Mutating an antibody Fv against ferrous iron uptake system protein A

On ferrous iron uptake system protein A from Flavobacteriales, the binder covers a proline-containing loop, the strands beside it and several charged residues nearby. All structures and outcomes here come from a prediction model, and real binding may differ.

Target sequence: MTLTVNKMKRGEKYLIKEVNTEMLPIKLLELGCLPGNEIKLVEIAPLGDPFYLIINDIHLAIRKEMGQYIEIEPCKSTTNE

Starting Fv: VH: QVQLQQSGAELVRPGTSVKISCKASGYDLTGYFIGWVKQRPGHGLEWIGDIIAFDGYTNYNEKFKGKATLTADTSSSTAYMQLSSLTSEDSAVYFCATSVDESIYWGQGTTLTVSS VL: DIQMTQSSSSFSVSLGDRTTITCKASEDVDKDVAWFQQKPGNAPRLLISGASNLQTGVPSRFSGSGSGKDYTLSITSLQTEDVATYYCQQTGSGPTTFGGGTKLEIK

Computed backbone of the complex, before any changes:
Amino acid sequence: MTLTVNKMKRGEKYLIKEVNTEMLPIKLLELGCLPGNEIKLVEIAPLGDPFYLIINDIHLAIRKEMGQYIEIEPCKSTTNE
Amino acid sequence: QVQLQQSGAELVRPGTSVKISCKASGYDLTGYFIGWVKQRPGHGLEWIGDIIAFDGYTNYNEKFKGKATLTADTSSSTAYMQLSSLTSEDSAVYFCATSVDESIYWGQGTTLTVSS
Amino acid sequence: DIQMTQSSSSFSVSLGDRTTITCKASEDVDKDVAWFQQKPGNAPRLLISGASNLQTGVPSRFSGSGSGKDYTLSITSLQTEDVATYYCQQTGSGPTTFGGGTKLEIK
């Protein structure tokens, strides 16, 4: 089971684990949509698409079509790892 | 309390344009989406598009590109949908909606009648 | 685009009865299905998200289930306030789309 942006819970933070660089626009990669960066789901549009995200400190909206290509994992509770 | 108040019913001629407003209150519109839905009798519900007011990002159903234009004005807490080149197929009830804290809030609907 | 088909356009049911409304997607939507209730003159109301997640404030007599392409909304112990049209919605792929609606009426 692959956990992607499309399955994030609103308000929770995750880490980007892996991205499909062939399927994502280069602009998203340049904005920090890359492994190791923190990602948070802020809001969802009223009908379920698109998603308002914060990647590190960058605010952006992304459609579920692109979110499927961003694999994530839950953040660990400790910051010293 | 989160509320969305839409502008009143419109009766217009084919070939003209109309602008429907959706005024938000009870929250800060800036960080939230406003979505728009079309409803005709016998055709159910159709998603038109969404706008997030903080930077004007829009996401349209391809079927409505060129028909609908979404804008928002954070200073007046109002989102707008302009419908252009009106035909009888555009006669419908239009709803705006927003999602705040996992709840969906809807405007009361705006009836548009396009009549020759 | 994914089509959502509600095979029944209307049902007549008795108060207190159980009823089930079905919705079939043209492609697998991985439980990204919502159900809305709409009464005449009103905006739609979200009842169920994620195929089975009951929204806050929605009576527990409503429930949702399904996977893949096949989804259902169940209402147990039908009440007079449940007379409405019910729509399924997919958000799994492409533009979000709705079923054609199923109207419940009281016998």
């Amino acid at each position: 089971m692959t956990l992607t942006v499309n399955k994030m819970k609103r308000g929770e933070k995750y880490l980007i684990k892996e991205v499909n660089t062939e399927m994502l626009p280069i602009k998203l990669l340049e904005l920090g949509c890359l492994p190791g960066n923190e990602i948070k789901l802020v809001e969802i549009a009223p009908l379920g698409d698109p998603f308002y995200l914060i990647i590190n400190d960058i605010h952006l909206a992304i459609r579920k079509e692109m979110g499927q290509y961003i694999e994530i994992e839950p953040c660990k509770s400790t910051t010293n790892e | 309390q989160v509320q969305l108040q839409q502008s009143g019913a419109e009766l217009v001629r084919p070939g003209t344009s109309v602008k429907i407003s959706c005024k938000a209150s009870g929250y800060d519109l800036t960080g939230y989406f406003i979505g728009w839905v079309k409803q005709r009798p016998g055709h159910g519900l159709e998603w038109i598009g969404d706008i997030i007011a903080f930077d004007g990002y829009t996401n349209y159903n391809e079927k409505f590109k060129g028909k609908a234009t979404l804008t928002a004005d954070t200073s007046s807490s109002t989102a707008y949908m302009q419908l252009s080149s009106l035909t009888s197929e555009d006669s419908a009830v239009y709803f705006c909606a927003t999602s705040v804290d996992e709840s969906i809030y809807w405007g009361q609907g705006t009836t548009l009648t396009v009549s020759s | 685009d994914i089509q959502m088909t509600q095979s029944s356009s209307s049902f007549s049911v008795s108060l207190g009865d159980r009823t089930t409304i079905t919705c079939k997607a043209s492609e697998d939507v991985d439980k990204d299905v919502a159900w809305f209730q709409q009464k005449p003159g009103n905006a739609p109301r979200l009842l169920i998200s994620g195929a089975s997640n009951l929204q806050t404030g929605v009576p527990s007599r409503f429930s949702g289930s399904g996977s893949g392409k096949d989804y259902t909304l169940s209402i147990t112990s039908l009440q007079t306030e449940d007379v409405a049209t019910y729509y399924c919605q997919q958000t799994g792929s492409g533009p979000t789309t709705f079923g054609g609606g199923t109207k419940l009426e009281i016998k």

Numbering is sequential along each chain. Antibody residues are marked HC (heavy chain) or LC (light chain), and unmarked residues belong to the target. Each mutant is made from the running best and compared with it.

1. HC I52W changes a CDR-H2 residue lying against Tyr52, and HC S99R a CDR-H3 residue touching Pro46. The mutant is a better predicted binder and becomes the running best. HC Trp52 extends to Val42 and Glu43, while HC Arg99 reaches Ile44 and hydrogen-bonds to the backbone of Ala45 and Pro46. The broader ring and the added hydrogen bonds may both contribute.

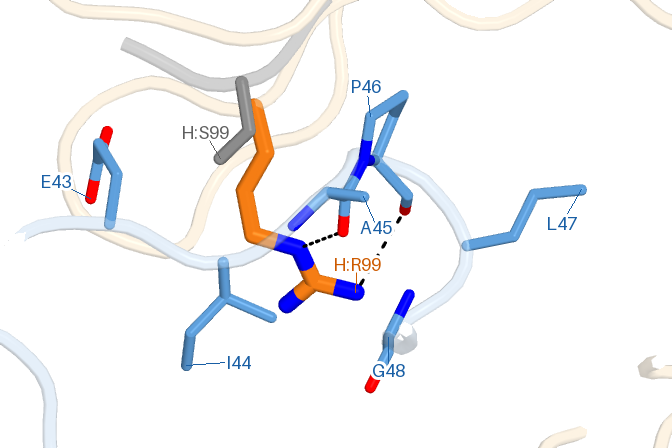
HC S99R beside target residues Glu43 to Gly48, with the old side chain gray, the new one orange and the target blue. Dashes in these pictures mark polar contacts in a single prediction; only those that persist from model to model count as bonds in the text.

2. HC G31Y adds a ring in CDR-H1 where glycine grazes Glu43, and HC Y57L removes a CDR-H2 ring resting on Ala61. A large predicted loss follows. The model cannot place this mutant reliably, so the cause remains open.

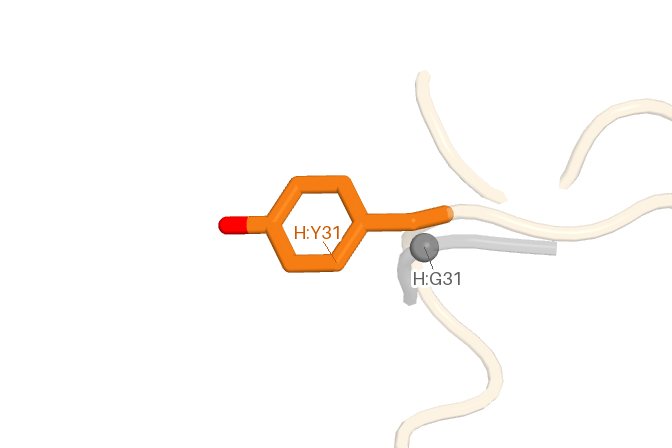
HC G31Y overlaid on the earlier pose, with no target residue near enough to draw.

3. LC T91S and LC T96Q alter CDR-L3, where the threonines respectively hydrogen-bond to Lys64 and touch Leu47. The modelled interaction gets stronger, and both mutations are carried forward. LC Ser91 keeps the bond to Lys64 and settles against Gly48. LC Gln96 stays on Leu47 and adds a hydrogen bond to the Asp49 backbone. A smaller side chain beside a longer polar one seems to fit the loop more closely.

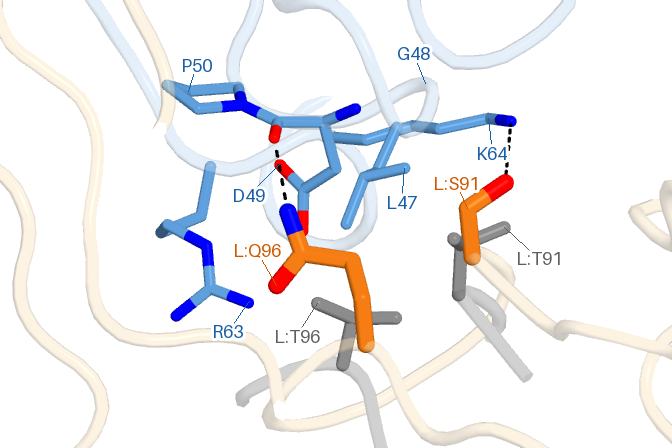
LC T91S and LC T96Q near target residues Leu47, Gly48, Asp49 and Lys64.

4. HC F33Y adds a hydroxyl to the CDR-H1 ring that contacts Ile44, Ala45, Pro50, Phe51 and Tyr52. With it come HC I104V, at a contact with Pro46, and LC D32S, at salt bridges to Lys7 and Lys64. The combination is predicted to diminish binding sharply. No dependable complex emerges; a buried hydroxyl, looser packing or the missing charge could each be responsible.

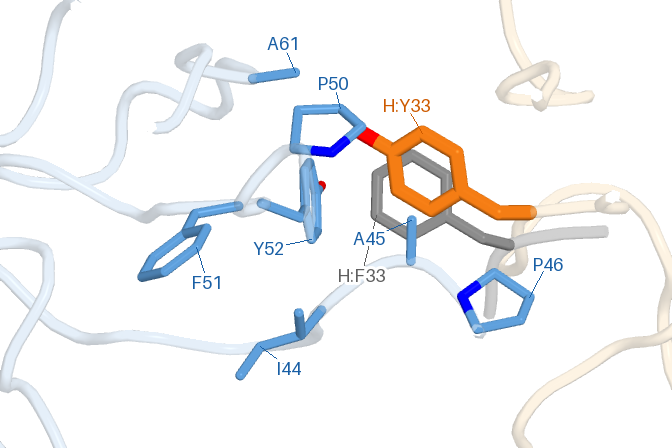
HC F33Y among target residues Ile44, Ala45, Pro50, Phe51 and Tyr52.

5. LC S91Q lengthens the serine at Gly48 and Lys64, and LC Q96H replaces the glutamine at Leu47 and Asp49. This is a much poorer predicted binder. LC His96 hydrogen-bonds to both the backbone and side chain of Asp49, but LC Gln91 bonds to the Leu47 backbone and gives up Lys64. The space beside Gly48 may be too tight for glutamine.

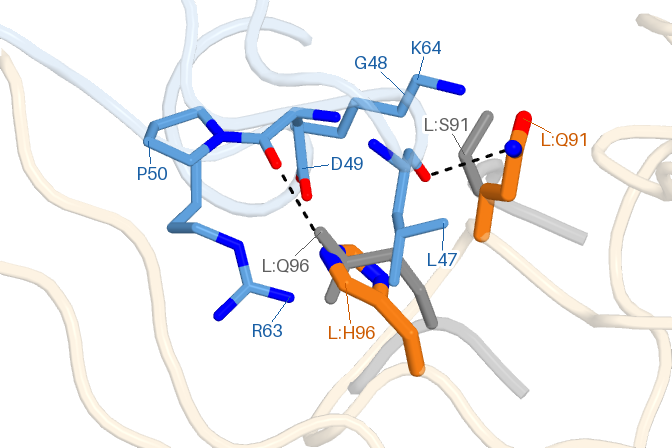
LC S91Q and LC Q96H near target residues Leu47, Gly48, Asp49 and Lys64.

6. HC G31V enlarges the glycine at the fringe of Glu43, while HC D50K reverses the charge of a CDR-H2 residue lying against Ala45 and Pro50. The modelled interaction gets far weaker. The binding position is too uncertain to interpret, although lysine may be hard to fit so close to the loop.

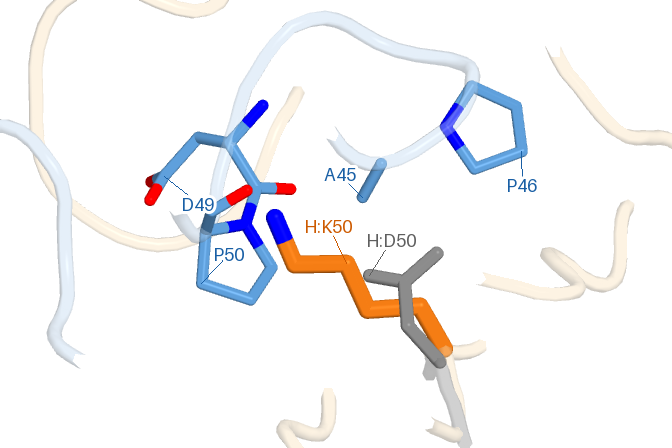
HC D50K overlaid on the earlier pose, near target residues Ala45, Pro46, Asp49 and Pro50.

7. HC F33W enlarges the ring on the patch around Ile44, Pro50 and Tyr52, and LC G92P replaces a glycine that brushes Glu65. Predicted binding is essentially unchanged, so the running best stands. HC Trp33 leaves Phe51 but reaches Ala61 and hydrogen-bonds to the Glu43 backbone. LC Pro92 stays peripheral, and the LC salt bridges to Lys7 disappear. The patch appears to accept a larger aromatic ring.

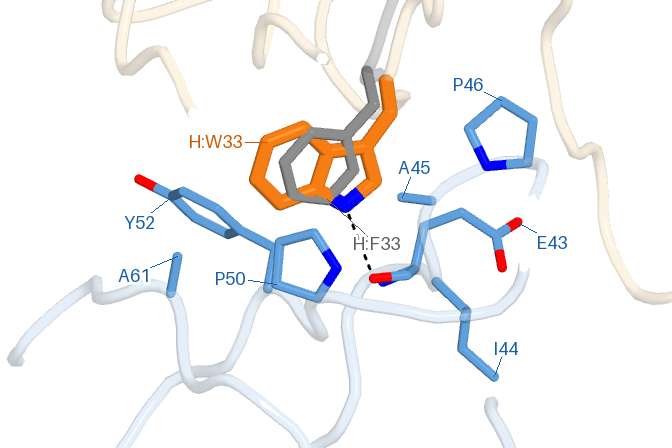
HC F33W among target residues Glu43, Ile44, Pro50, Tyr52 and Ala61.

8. HC D50E lengthens the acid at Ala45 and Pro50, HC R99Y replaces the arginine bonded to the Pro46 backbone, and LC S91T restores threonine at Gly48 and Lys64. The result is a large predicted loss. The Fv sits differently, with HC Tyr99 bonded to Glu43, LC Thr91 on Pro46 and HC Glu50 close to Asp49. Those adjacent acids, and the lost backbone bond, are plausible costs.

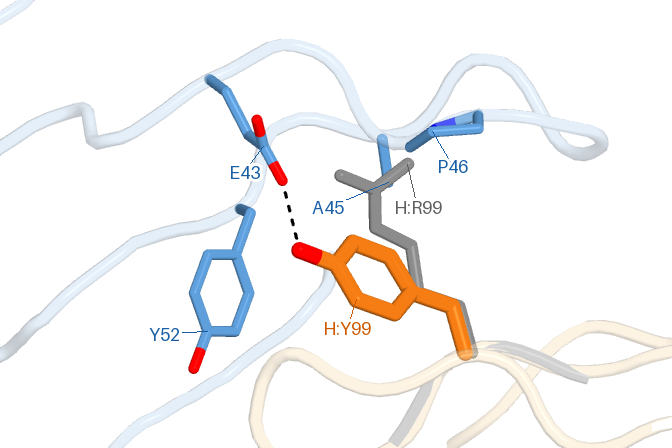
HC R99Y near target residues Glu43, Ala45, Pro46 and Tyr52, with the old binder overlaid on the new pose.

9. HC F33Y again alters the ring on the Ile44 and Pro50 patch, now with HC W52E, which replaces the tryptophan against Glu43 and Tyr52. Together they are predicted to diminish binding greatly. The model finds no trustworthy arrangement. Exchanging a broad ring for an acid near Glu43 could be costly, though HC Tyr33 is also suspect.

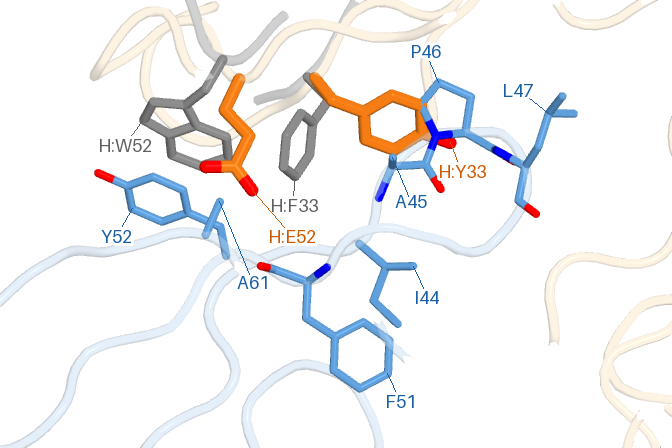
HC F33Y and HC W52E overlaid on the earlier pose, near target residues Ile44, Ala45, Phe51 and Tyr52.

10. HC G31N and HC E102S change residues that only skim Glu43 and Arg10, respectively, while HC D55L removes a CDR-H2 hydrogen bond to Tyr52. The mutant is a poorer predicted binder. All the new side chains make marginal contact, and HC Trp52 shifts from Glu43 toward His59 and Leu60. Leucine cannot accept a hydrogen bond from the tyrosine hydroxyl, which may explain part of the loss.

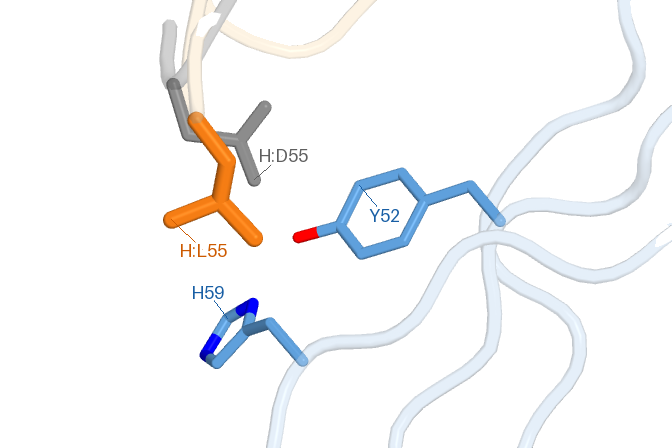
HC D55L near target residues Tyr52 and His59.

11. HC R99S and LC Q96T return to the starting residues, replacing side chains bonded to the backbone of Pro46 and Asp49, respectively. The modelled interaction gets weaker. HC Ser99 still touches Pro46 and hydrogen-bonds to Arg10, and LC Thr96 still touches Leu47. Both backbone bonds are gone, however, suggesting that these side chains are too short to grip the loop.

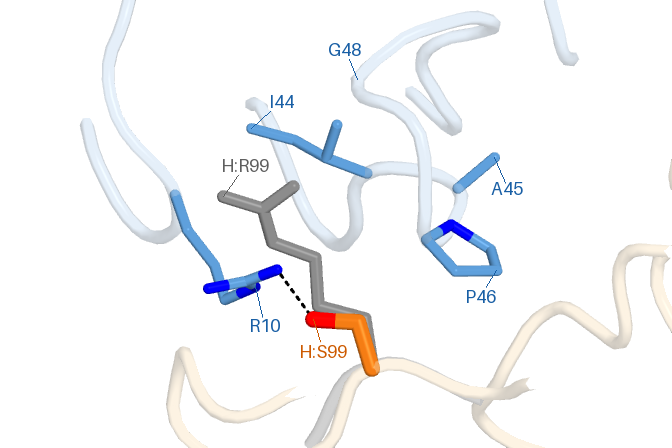
HC R99S near target residues Arg10, Ile44, Ala45 and Pro46.

12. LC S91Y puts a ring where serine meets Gly48 and Lys64, and LC Q96N shortens the amide that reaches the Asp49 backbone. The predicted loss is large. With no reliable structure to inspect, crowding by tyrosine and insufficient reach by asparagine remain conjectures.

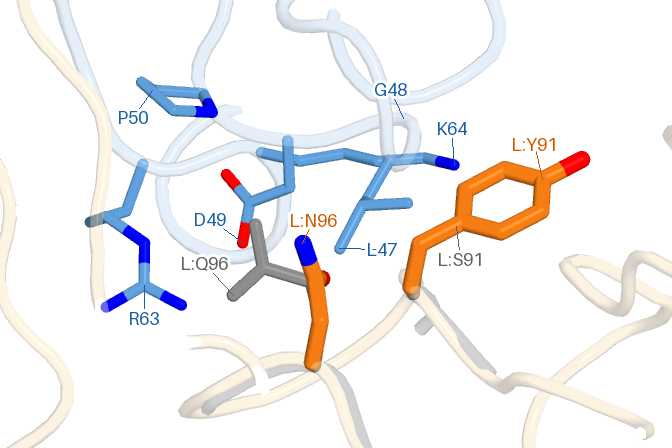
LC S91Y and LC Q96N overlaid on the earlier pose, near target residues Leu47, Gly48, Asp49 and Lys64.

13. HC F33N removes the ring covering Ile44, Pro50 and their neighbours, HC G35T enlarges a glycine just within reach of Pro46, and HC R99N shortens the arginine at Ile44 and Pro46. A far poorer predicted binder results. The Fv takes another position, with HC Asn33 scarcely meeting Asp49, HC Thr35 on Leu47 and HC Asn99 bonded to the Asp49 backbone. Small amides probably cannot replace the surface that the larger residues cover.

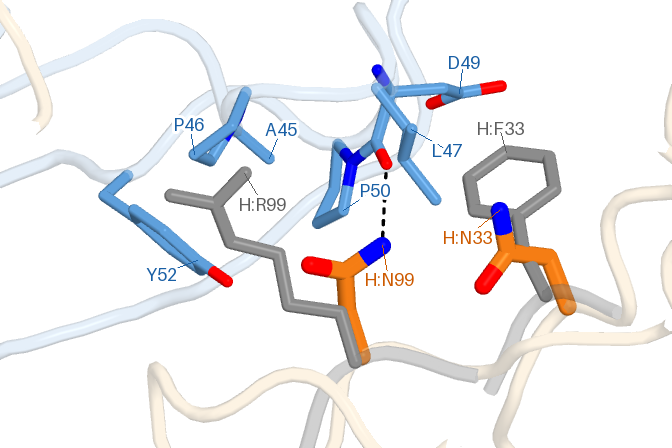
HC F33N and HC R99N near target residues Pro46, Leu47, Asp49 and Pro50, with the old binder overlaid on the new pose.

14. LC Q89S shortens a CDR-L3 glutamine that lies against Leu47 and hydrogen-bonds to its backbone, and LC S91T adds a methyl at Gly48 and Lys64. This pair is predicted to diminish binding severely. LC Thr91 preserves the serine's contacts, whereas LC Ser89 makes no lasting contact with the target. The lost hold on Leu47 is the likelier cause.

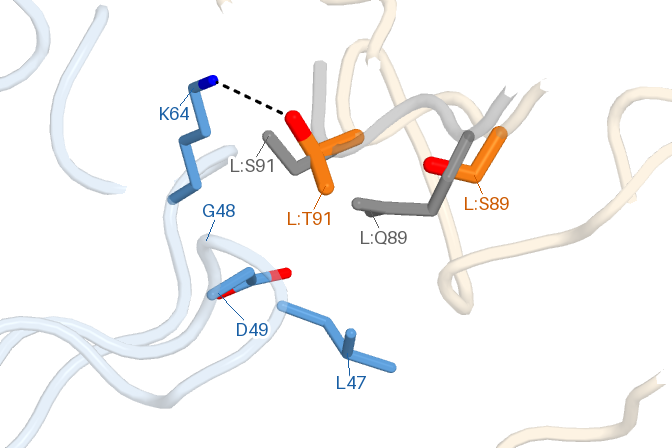
LC Q89S and LC S91T near target residues Leu47, Gly48, Asp49 and Lys64.

15. HC R99F and LC Q96T replace the residues bonded to the backbone of Pro46 and Asp49, respectively. The modelled interaction becomes much weaker, and the placement of the Fv is uncertain. This mutant differs from mutant 11 only at HC 99, so phenylalanine appears less suitable there than serine, perhaps because it adds bulk without any capacity to hydrogen-bond.

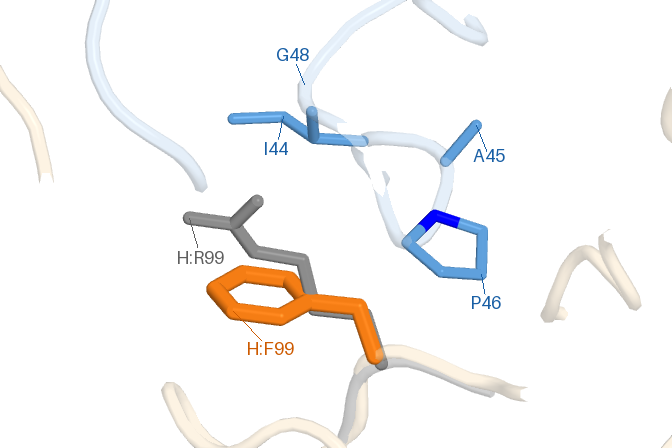
HC R99F overlaid on the earlier pose, near target residues Ile44, Ala45, Pro46 and Gly48.

16. HC G31E and HC Y32H alter CDR-H1, where glycine grazes Glu43 and tyrosine rests against it, while LC G92K replaces the glycine near Glu65. The mutations are predicted to boost binding and enter the running best. HC His32 hydrogen-bonds to Glu43, which HC Arg99 now also touches. HC Glu31 and LC Lys92 remain peripheral, and LC Asp32 loses its salt bridge to Lys7. Giving the Glu43 carboxylate a polar partner is the most plausible benefit, although histidine is not tested alone.

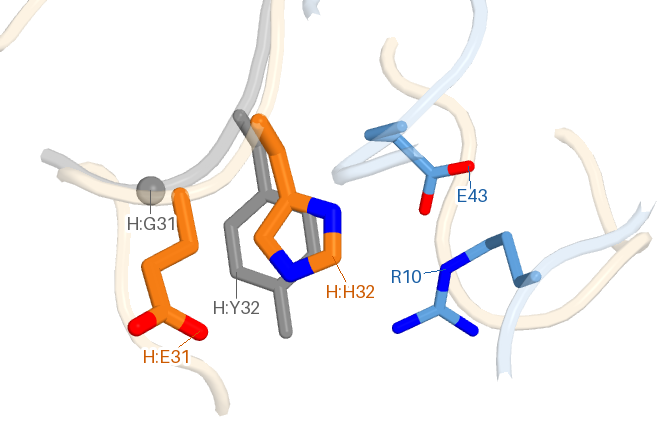
HC G31E and HC Y32H near target residues Arg10 and Glu43.

17. HC D50W puts a large ring where aspartate touches Ala45, and LC Q96I replaces the glutamine at Leu47 and Asp49. The outcome is a steep predicted loss. HC Trp50 spreads along the loop and bonds to the Asp49 backbone, while LC Ile96 keeps only Leu47. HC His32 and HC Arg99 no longer press against Glu43, so the added bulk may disturb the neighbouring fit.

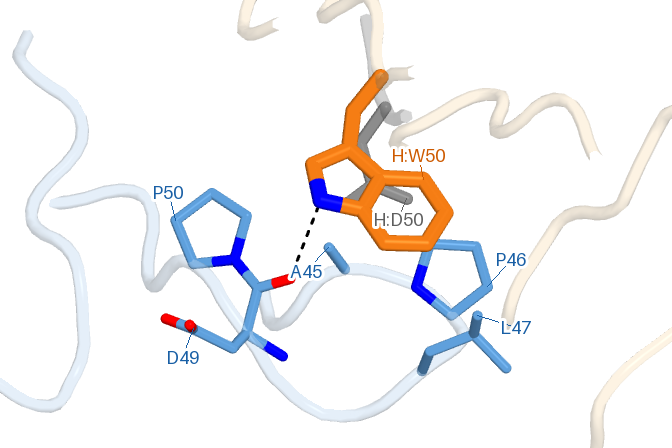
HC D50W beside target residues Ala45, Pro46, Leu47, Asp49 and Pro50.

18. HC R99D reverses the charge of the arginine lying along Glu43, Ile44 and Pro46 and bonded to the loop backbone. HC V100Y enlarges a valine with only a glancing contact to Glu43. The mutant is a poorer predicted binder. HC Asp99 forms a salt bridge with Arg10, but HC Asp101 loses its own, and HC Tyr100 finds no steady partner. Losing the backbone bonds and placing an acid at HC 99 near Glu43 probably both count against it.

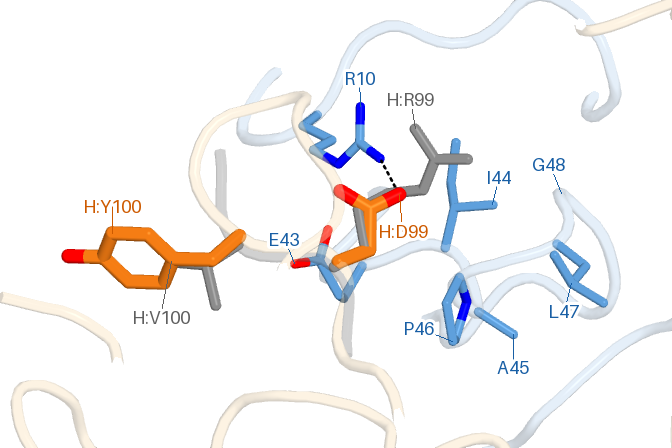
HC R99D and HC V100Y near target residues Arg10, Glu43, Ile44 and Pro46.

The best design overall is mutant 16, a far better predicted binder than the starting Fv, with a confidently modelled interface. It carries HC G31E, Y32H, I52W and S99R, together with LC T91S, G92K and T96Q.

Final Fv: VH: QVQLQQSGAELVRPGTSVKISCKASGYDLTEHFIGWVKQRPGHGLEWIGDIWAFDGYTNYNEKFKGKATLTADTSSSTAYMQLSSLTSEDSAVYFCATRVDESIYWGQGTTLTVSS VL: DIQMTQSSSSFSVSLGDRTTITCKASEDVDKDVAWFQQKPGNAPRLLISGASNLQTGVPSRFSGSGSGKDYTLSITSLQTEDVATYYCQQSKSGPQTFGGGTKLEIK

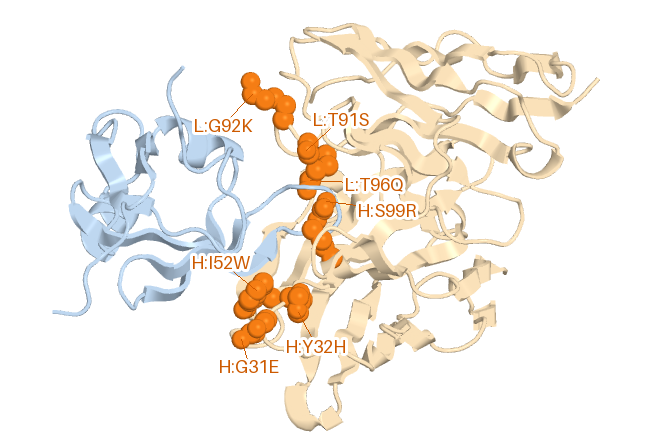
The whole final complex, with the target pale blue, the binder pale orange and side chains that differ from the start shown as orange spheres.

The predictions favor a binder that covers the nonpolar side chains of the Ala45 to Pro50 loop while hydrogen-bonding to its backbone. Arginine at HC 99 and glutamines at LC 89 and LC 96 supply those bonds. HC Trp47 and LC Phe98 lie against Leu47, and HC Ala97 and HC Ile104 against Pro46. The patch around Ile44, Pro50 and Tyr52 suits phenylalanine or tryptophan at HC 33, flanked by HC Trp52 and HC Tyr57.

At the edges, the favored partners are histidine at HC 32 for Glu43, aspartate at HC 55 for Tyr52, and a small serine at LC 91 for Gly48 and Lys64. LC Asp32 also pairs with Lys64, whereas salt bridges to Lys7 appear dispensable.

Since mutations always come in combination, individual assignments remain inferences. With that limit, the predictions argue against bulk at LC 91, longer or larger residues in place of HC Asp50, tyrosine or asparagine at HC 33, acids at HC 52 or HC 99, and trading away the long polar side chains that reach the loop backbone.